# Reading a minibinder interface, swap by swap

The target is a phosphoesterase.

Target sequence: MYSVGVPLPPAIRALVRDFRPLLTGFERVRETRETTLVAKRLDADDRREYLRAARDAKAALRGAPAFEARVSETGVFEEPARGPGPLVYLAVESPGLERVHRRLVAELGGVDGLEGDDYVPHVTLARDGSSRARERVRSHDFDPVTWTVEELELYDARHGERIETVSLPA

Starting minibinder: SEVRRRLARARRLIRIYNERIAALFQELARAEGRGDRRGAERARRAIARNEAIDRELIGLRFRLHAAAGVLSN

Folding the sequences together gives this model.
């Protein structure tokens, strides 16, 4: 799976680490290196398809300005479109990220139920937890984190690897 | 007057504001390219106002999503 992602700043990675003790009782906990914020999924099954999708994505991103993102709440997807649910996540509030997403959908197409008008930017923490475990996560208070997104990354989720970055002008 | 209707409206408004903001960024780039400092400043202020509204709509959408019980992303 290839994607366009938002690099997570140190403050968000620290926040994810702070949640890890609360994730006992979940069957699937996202590993630190697998923790991502997806801006757009790329529909590519091999390297050649990836290179074409990446070229189109970079073209769609030309001139897109840097933007702010904020995390201040957790949420639950009861029936996530992919993978087992319920899914607990950090909710991401970012008008700029949503505009970037729409640029990419306009160029590359979107996945119904996941993208376009259905896009909900988030950082997945864990899946398939008990009601008690989910309530523990949902009720945990934390200080909001705001940061400026000055670059995006092209990412290989299967191998957990950043392939390259795309700078966003200020 | 269902929560789902309000959610659909919030989604439409977010799309409209994002399109408007995108157009304003194009206007800003054009003003900067021709050295129009006043035009650039007006575009920046318009962007800031519309982004503030967009953030409020995104927050509303989050709350309506939770209220609807239909969180499928």
């Amino acid at each position: 799976m290839y994607s366009v992602g938002v690099p997570l700043p140190p403050a968000i990675r620290a926040l994810v680490r702070d949640f890890r003790p609360l994730l006992t009782g979940f069957e699937r906990v996202r590993e630190t290196r697998e923790t991502t914020l997806v801006a757009k999924r790329l529909d590519a099954d091999d390297r050649r398809e990836y290179l074409r999708a990446a070229r189109d994505a970079k073209a769609a991103l030309r001139g897109a300005p840097a933007f702010e993102a904020r995390v201040s709440e957790t949420g639950v997807f009861e029936e996530p479109a992919r993978g087992p649910g319920p899914l607990v996540y950090l909710a991401v509030e970012s008008p700029g990220l949503e505009r970037v997403h729409r640029r990419l959908v306009a160029e590359l197409g979107g996945v119904d139920g996941l993208e376009g008008d259905d896009y909900v930017p988030h950082v997945t923490l864990a899946r398939d937890g008990s009601s008690r475990a989910r309530e523990r996560v949902r009720s945990h208070d934390f200080d909001p984190v705001t940061w400026t997104v000055e670059e995006l990354e092209l990412y290989d989720a299967r191998h957990g690897e950043r392939i390259e970055t795309v700078s966003l002008p200020a | 007057s269902e929560v789902r209707r309000r959610l659909a409206r919030a989604r439409r408004l977010i799309r409209i504001y994002n399109e408007r903001i995108a157009a304003l960024f194009q206007e800003l780039a054009r003003a900067e390219g021709r050295g129009d400092r006043r035009g650039a400043e007006r575009a920046r202020r318009a962007i800031a106002r519309n982004e503030a509204i967009d953030r409020e709509l995104i927050g509303l959408r989050f709350r309506l999503h939770a209220a609807a019980g239909v969180l499928s992303n």

Every structure and every effect on binding described here is computed, not measured.

## The charged contacts along the helices

What happens with I21V and R61E? In the starting binder, Ile21 rests against target Arg99, and Arg61 forms a salt bridge with target Glu98.

Prediction: Computed binding drops sharply, leaving no reliable pose. A glutamate at 61 would probably repel Glu98, though the shorter valine may also contribute.

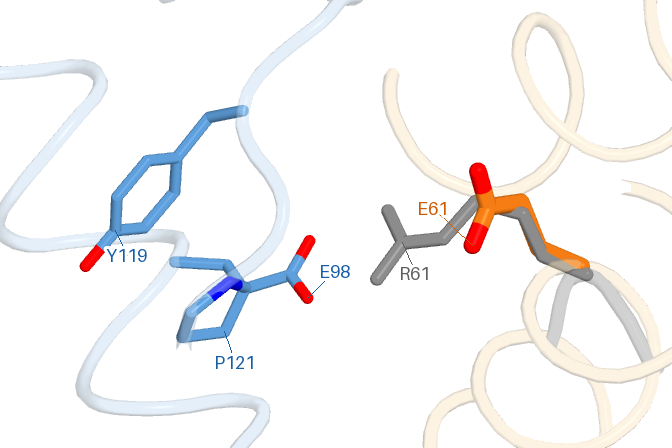
R61E laid onto the earlier pose, with the old side chain gray, the new one orange, and target Glu98, Tyr119 and Pro121 blue. Each close-up shows one of several predicted models, with close polar atoms joined by dashes; some don't hold up in repeat predictions, and the text doesn't count them.

How about R11Y with F62Y? Binder Arg11 grazes target Asp117 and Asp118, while Phe62 lies against target Glu73 and Ala91.

Prediction: This candidate is predicted to bind far worse, and its placement is uncertain. Either the lost charge or the added hydroxyl at 62 could be responsible.

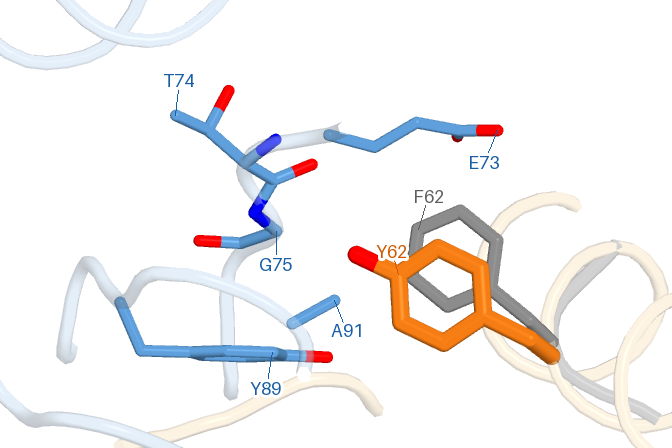
F62Y laid onto the earlier pose, near target Glu73, Tyr89 and Ala91.

What does A22E do? The binder's Ala22 only just reaches target Arg99.

Prediction: Computed binding goes up, and this becomes the working design. Glu22 leans on Arg99 and forms a salt bridge with target Arg103, so a longer, acidic side chain seems to suit these arginines.

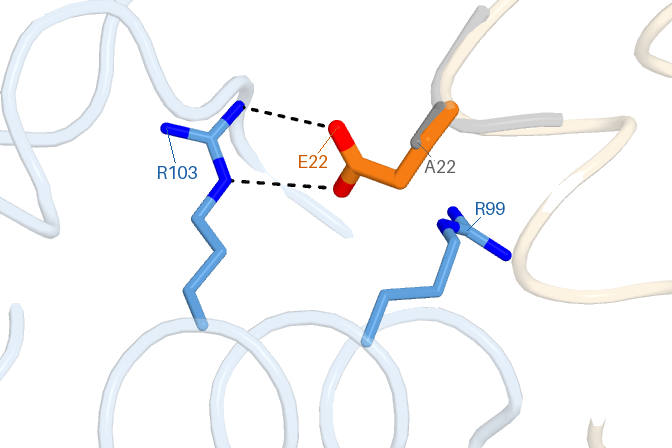
A22E with target Arg99 and Arg103.

What if R61F is paired with L71R? Binder Arg61 bridges to target Glu98, and Leu71, in the binder's tail, now sits against target Glu79.

Prediction: The pair is predicted to destabilize the complex severely. No dependable pose emerges; phenylalanine cannot form the salt bridge, but the tail swap may matter too.

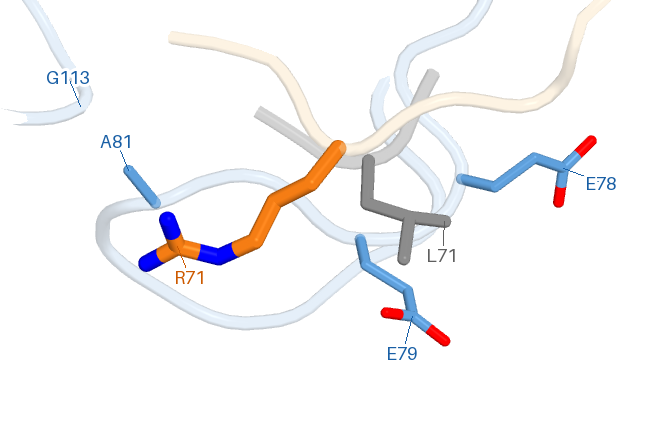
L71R with target Glu78, Glu79, Ala81 and Gly113.

How do R15N and H65Y fare? Binder Arg15 pairs with target Asp117 and lies against target Arg102 despite their like charges. Binder His65 brushes target Val120.

Prediction: Computed binding falls steeply, without a clear pose. Losing the Asp117 bridge may outweigh any relief from repulsion, or tyrosine may fit poorly.

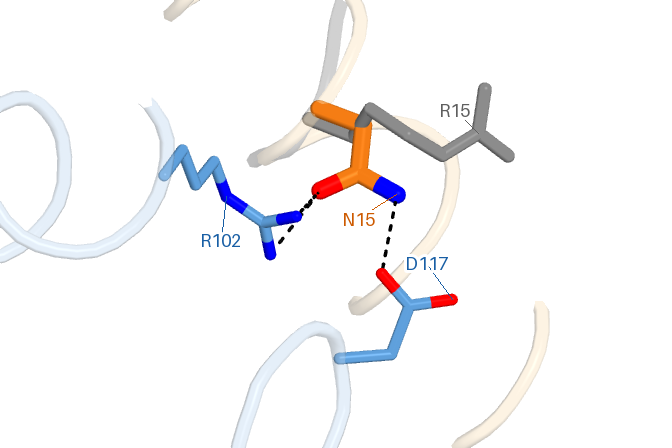
R15N with target Arg102 and Asp117.

What about R11S with E51I? Binder Arg11 lightly touches target Asp117 and Asp118, and Glu51 forms a salt bridge with target Arg99.

Prediction: These swaps are predicted to be very harmful, and the binder cannot be placed reliably. Each removes a charge that complements the target, which may explain the loss.

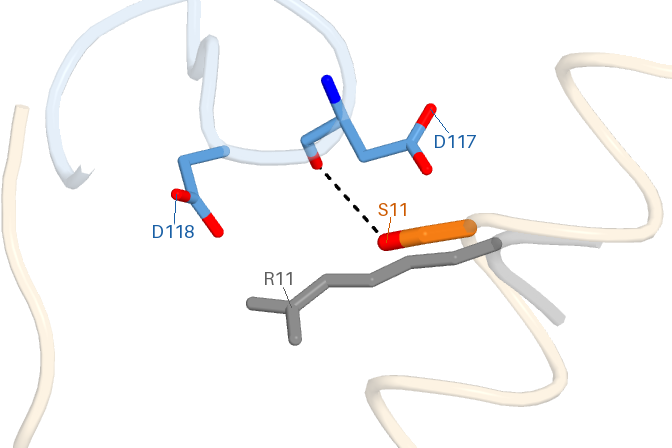
R11S with target Asp117 and Asp118.

What does E22Q change? Binder Glu22 contacts target Arg99 and bridges to target Arg103.

Prediction: The candidate is predicted to bind much worse. Gln22 makes only glancing contact with Arg103. Since glutamine is about the size of glutamate, this single swap points to the importance of the charge.

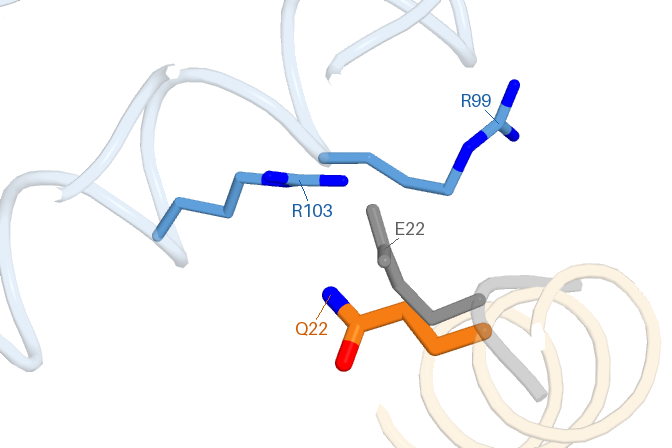
E22Q with target Arg99 and Arg103.

And R5D with E51D? Binder Arg5 has no consistent target contact, while Glu51 pairs with target Arg99.

Prediction: Computed binding goes far down, with no trustworthy pose. Aspartate may be too short at 51, or the charge reversal at 5 may disturb the binder itself.

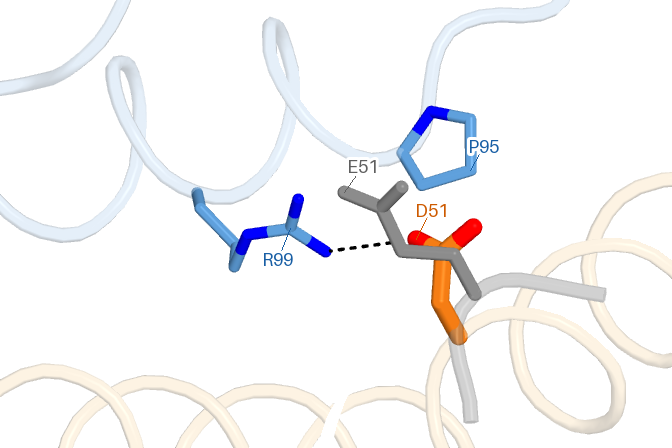
E51D with target Pro95 and Arg99.

## The tail and the helix faces

What happens with N73F? Asn73, at the tip of the binder's tail, rests on target Phe77.

Prediction: The swap is predicted to be harmless but offers no clear gain, so it is not kept. Phe73 skims target Glu79 and Ala81, and binder Glu22 loses its packing against target Arg99. The tip may simply be tolerant.

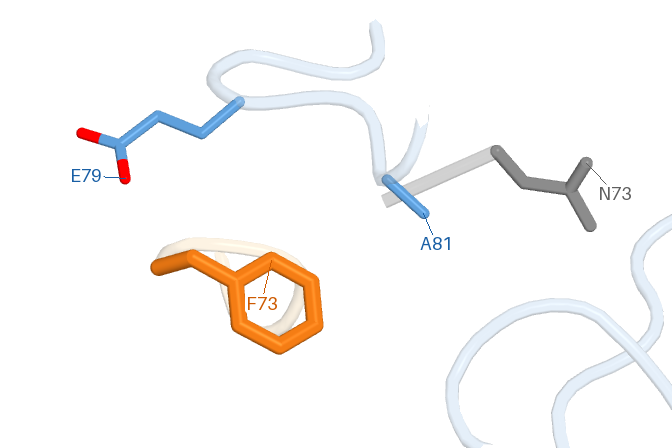
N73F near target Glu79 and Ala81, with the old binder laid onto the new pose.

How does E51W combine with L71R? Binder Glu51 bridges to target Arg99, and Leu71 touches target Glu79.

Prediction: Much weaker binding is predicted, and the pose is unresolved. Tryptophan replaces a paired charge with bulk, a plausible cost, but neither swap is tested alone.

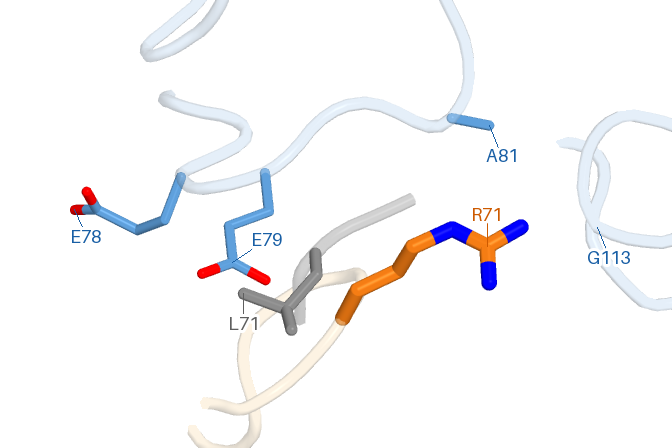
L71R beside target Glu78, Glu79, Ala81 and Gly113.

What about N18V with L71N? Binder Asn18 lies against target Arg99, and Leu71 against target Glu79.

Prediction: This candidate is predicted to bind better and becomes the working design. Val18 nestles against target Glu98, Arg99 and Arg102, Asn71 hydrogen-bonds to the Glu79 backbone, and binder Phe25 gains contact with Arg99. Valine may suit the carbon stems of those charged side chains, though either swap could supply the gain.

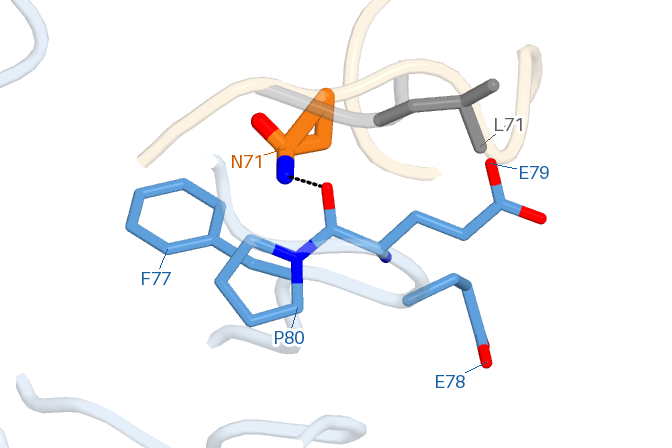
L71N with target Phe77, Glu78, Glu79 and Pro80.

What follows from E22W and N71H? Binder Glu22 engages target Arg99 and Arg103, while Asn71 bonds to the backbone of target Glu79.

Prediction: Computed binding goes down. Trp22 lies against target Ala64 and Arg103. His71 keeps the backbone bond and contacts target Glu79 and Pro80, while binder Asn73 gains a hydrogen bond to the backbone of target Val120. These additions apparently cannot replace the salt bridge to Arg103.

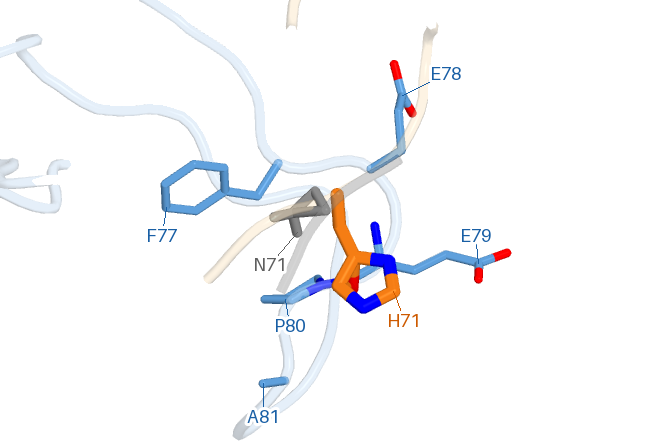
N71H with the target stretch from Phe77 to Ala81.

How do E22I and E51K fare together? The binder's Glu22 and Glu51 pair with target Arg103 and Arg99, respectively.

Prediction: They are predicted to destabilize the complex greatly, leaving no credible pose. Removing both acids and placing a lysine near arginines probably turns attraction into repulsion.

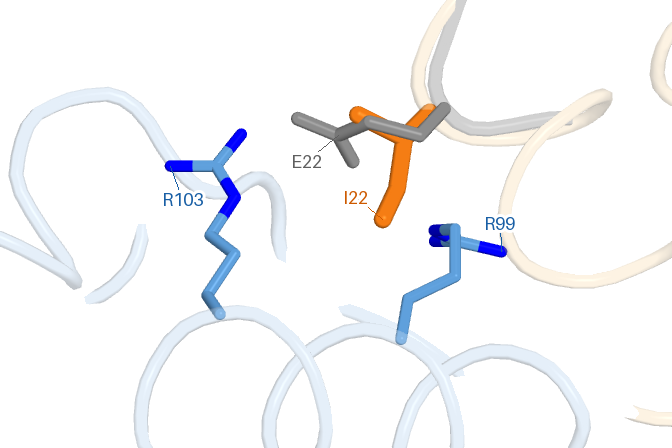
E22I laid onto the earlier pose, near target Arg99 and Arg103.

## Around the second helix

What do I14N and G69Y do? Binder Ile14 grazes target Glu98, and Gly69, just past the second helix, grazes target Glu78.

Prediction: Computed binding falls a long way. Asn14 hydrogen-bonds to Glu98 and Tyr69 rests on Glu78, but binder Asp54 now sits near the like-charged Glu98. Binder Arg61 loses its bond to the backbone of target Tyr119, Arg55 leaves target Glu93, and Phe62 shifts its contacts. This rearrangement may cost more than the new contacts provide.

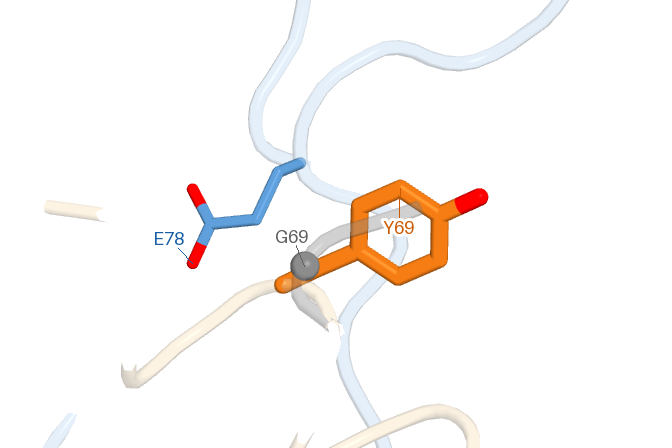
G69Y with target Glu78.

What about A66T? Binder Ala66 makes no lasting contact with the target.

Prediction: Computed binding is essentially unchanged, and the working design keeps alanine. Thr66 scarcely reaches target Arg138, suggesting a peripheral position.

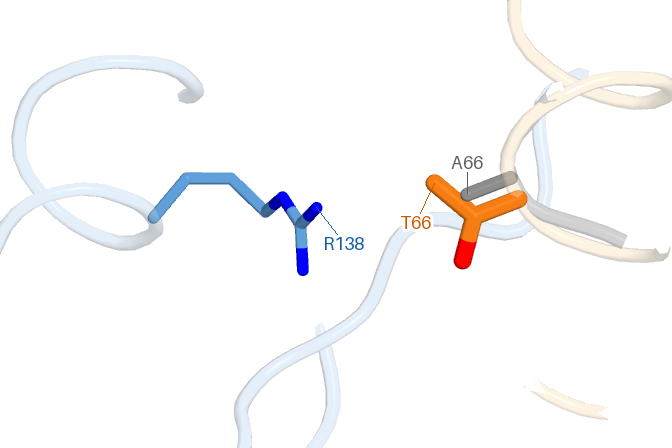
A66T with target Arg138.

What happens with R11H and I58L? In the working design, Arg11 now forms a salt bridge with target Asp118, and Ile58 sits against target Glu93 and Pro95.

Prediction: The candidate is predicted to bind far worse. His11 hydrogen-bonds to the backbone of target Asp117, and Leu58 contacts target Pro95 and Glu98. The lost bridge, the altered branching at 58, or both could be the cause.

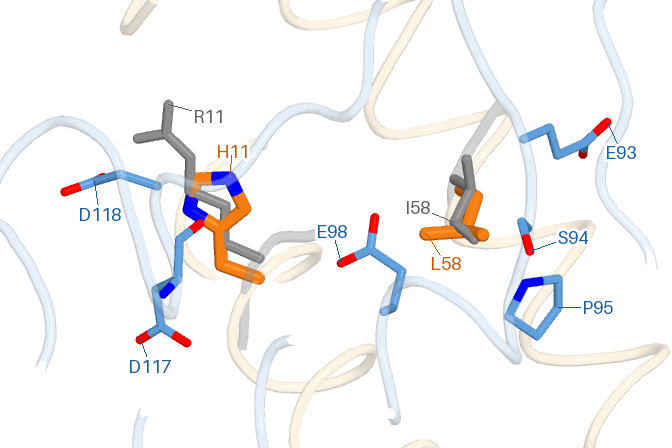
I58L and R11H with target Glu93, Pro95, Glu98, Asp117 and Asp118.

How about D54A with G59R? Binder Asp54 rests on target Pro95, while Gly59 has no regular partner on the target.

Prediction: The pair is predicted to be helpful and joins the working design. Ala54 keeps the Pro95 contact, and Arg59 forms a salt bridge with target Glu93, despite the nearby target Arg70. Binder Phe62 trades target Glu73, Thr74 and Gly75 for Val92 and Val120. The bridge, the more hydrophobic packing and two residues better suited to a helix could all contribute.

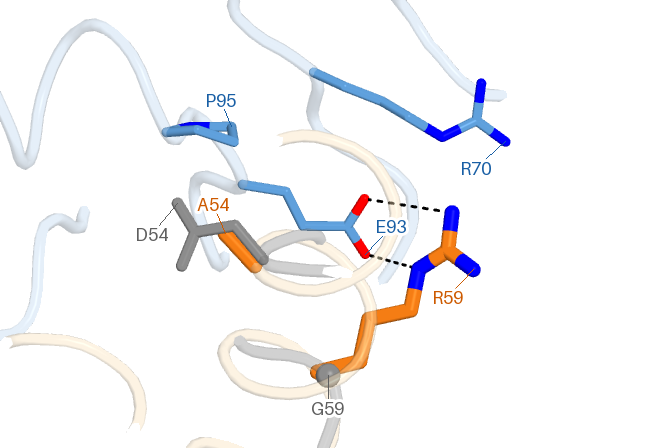
G59R and D54A with target Arg70, Glu93 and Pro95.

## The whole interface

The best design of the series carries N18V, A22E, D54A, G59R and L71N. It is predicted to bind far better than the start, with a confidently modelled interface.

Its sequence: SEVRRRLARARRLIRIYVERIEALFQELARAEGRGDRRGAERARRAIARNEAIARELIRLRFRLHAAAGVNSN

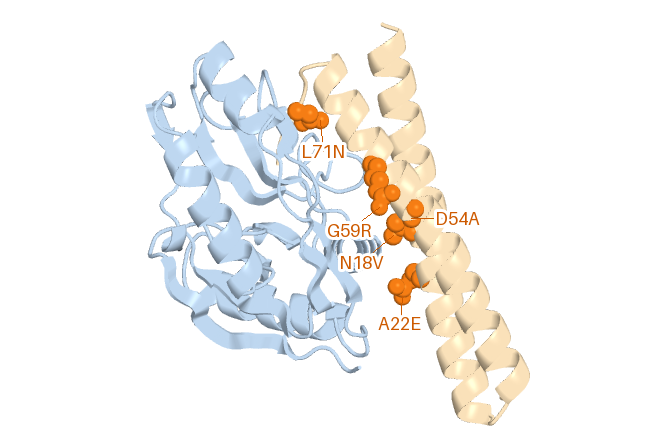
The whole complex, with the target pale blue, the binder pale orange and side chains that differ from the start as orange spheres.

Against this target, the predictions favor charges matched patch by patch. The clearest case, supported by single swaps, is binder Glu22, which ends up bridging both target Arg99 and Arg103. The target's acids are met by binder arginines: Asp118 by Arg11, Asp117 by Arg15, Glu93 by Arg59 and Glu98 by Arg61.

Between these charges, the favored design uses nonpolar side chains: Val18 and Phe25 against target Arg99, Ala54 and Ile58 over target Pro95, and Phe62 among target Tyr89, Ala91, Val92 and Val120. Asparagine is favored at binder position 71, although its backbone bond is not among the final model's main contacts.

The predictions argue against neutralizing binder Glu22 and, less directly because those swaps come in pairs, against replacing Arg11, Arg15 or Arg61. Binder Glu51 also looks worth keeping, even though it ends up resting on target Pro95 instead of bridging to Arg99. Avoid giving up a matched charge for bulk: no candidate that does so improves computed binding.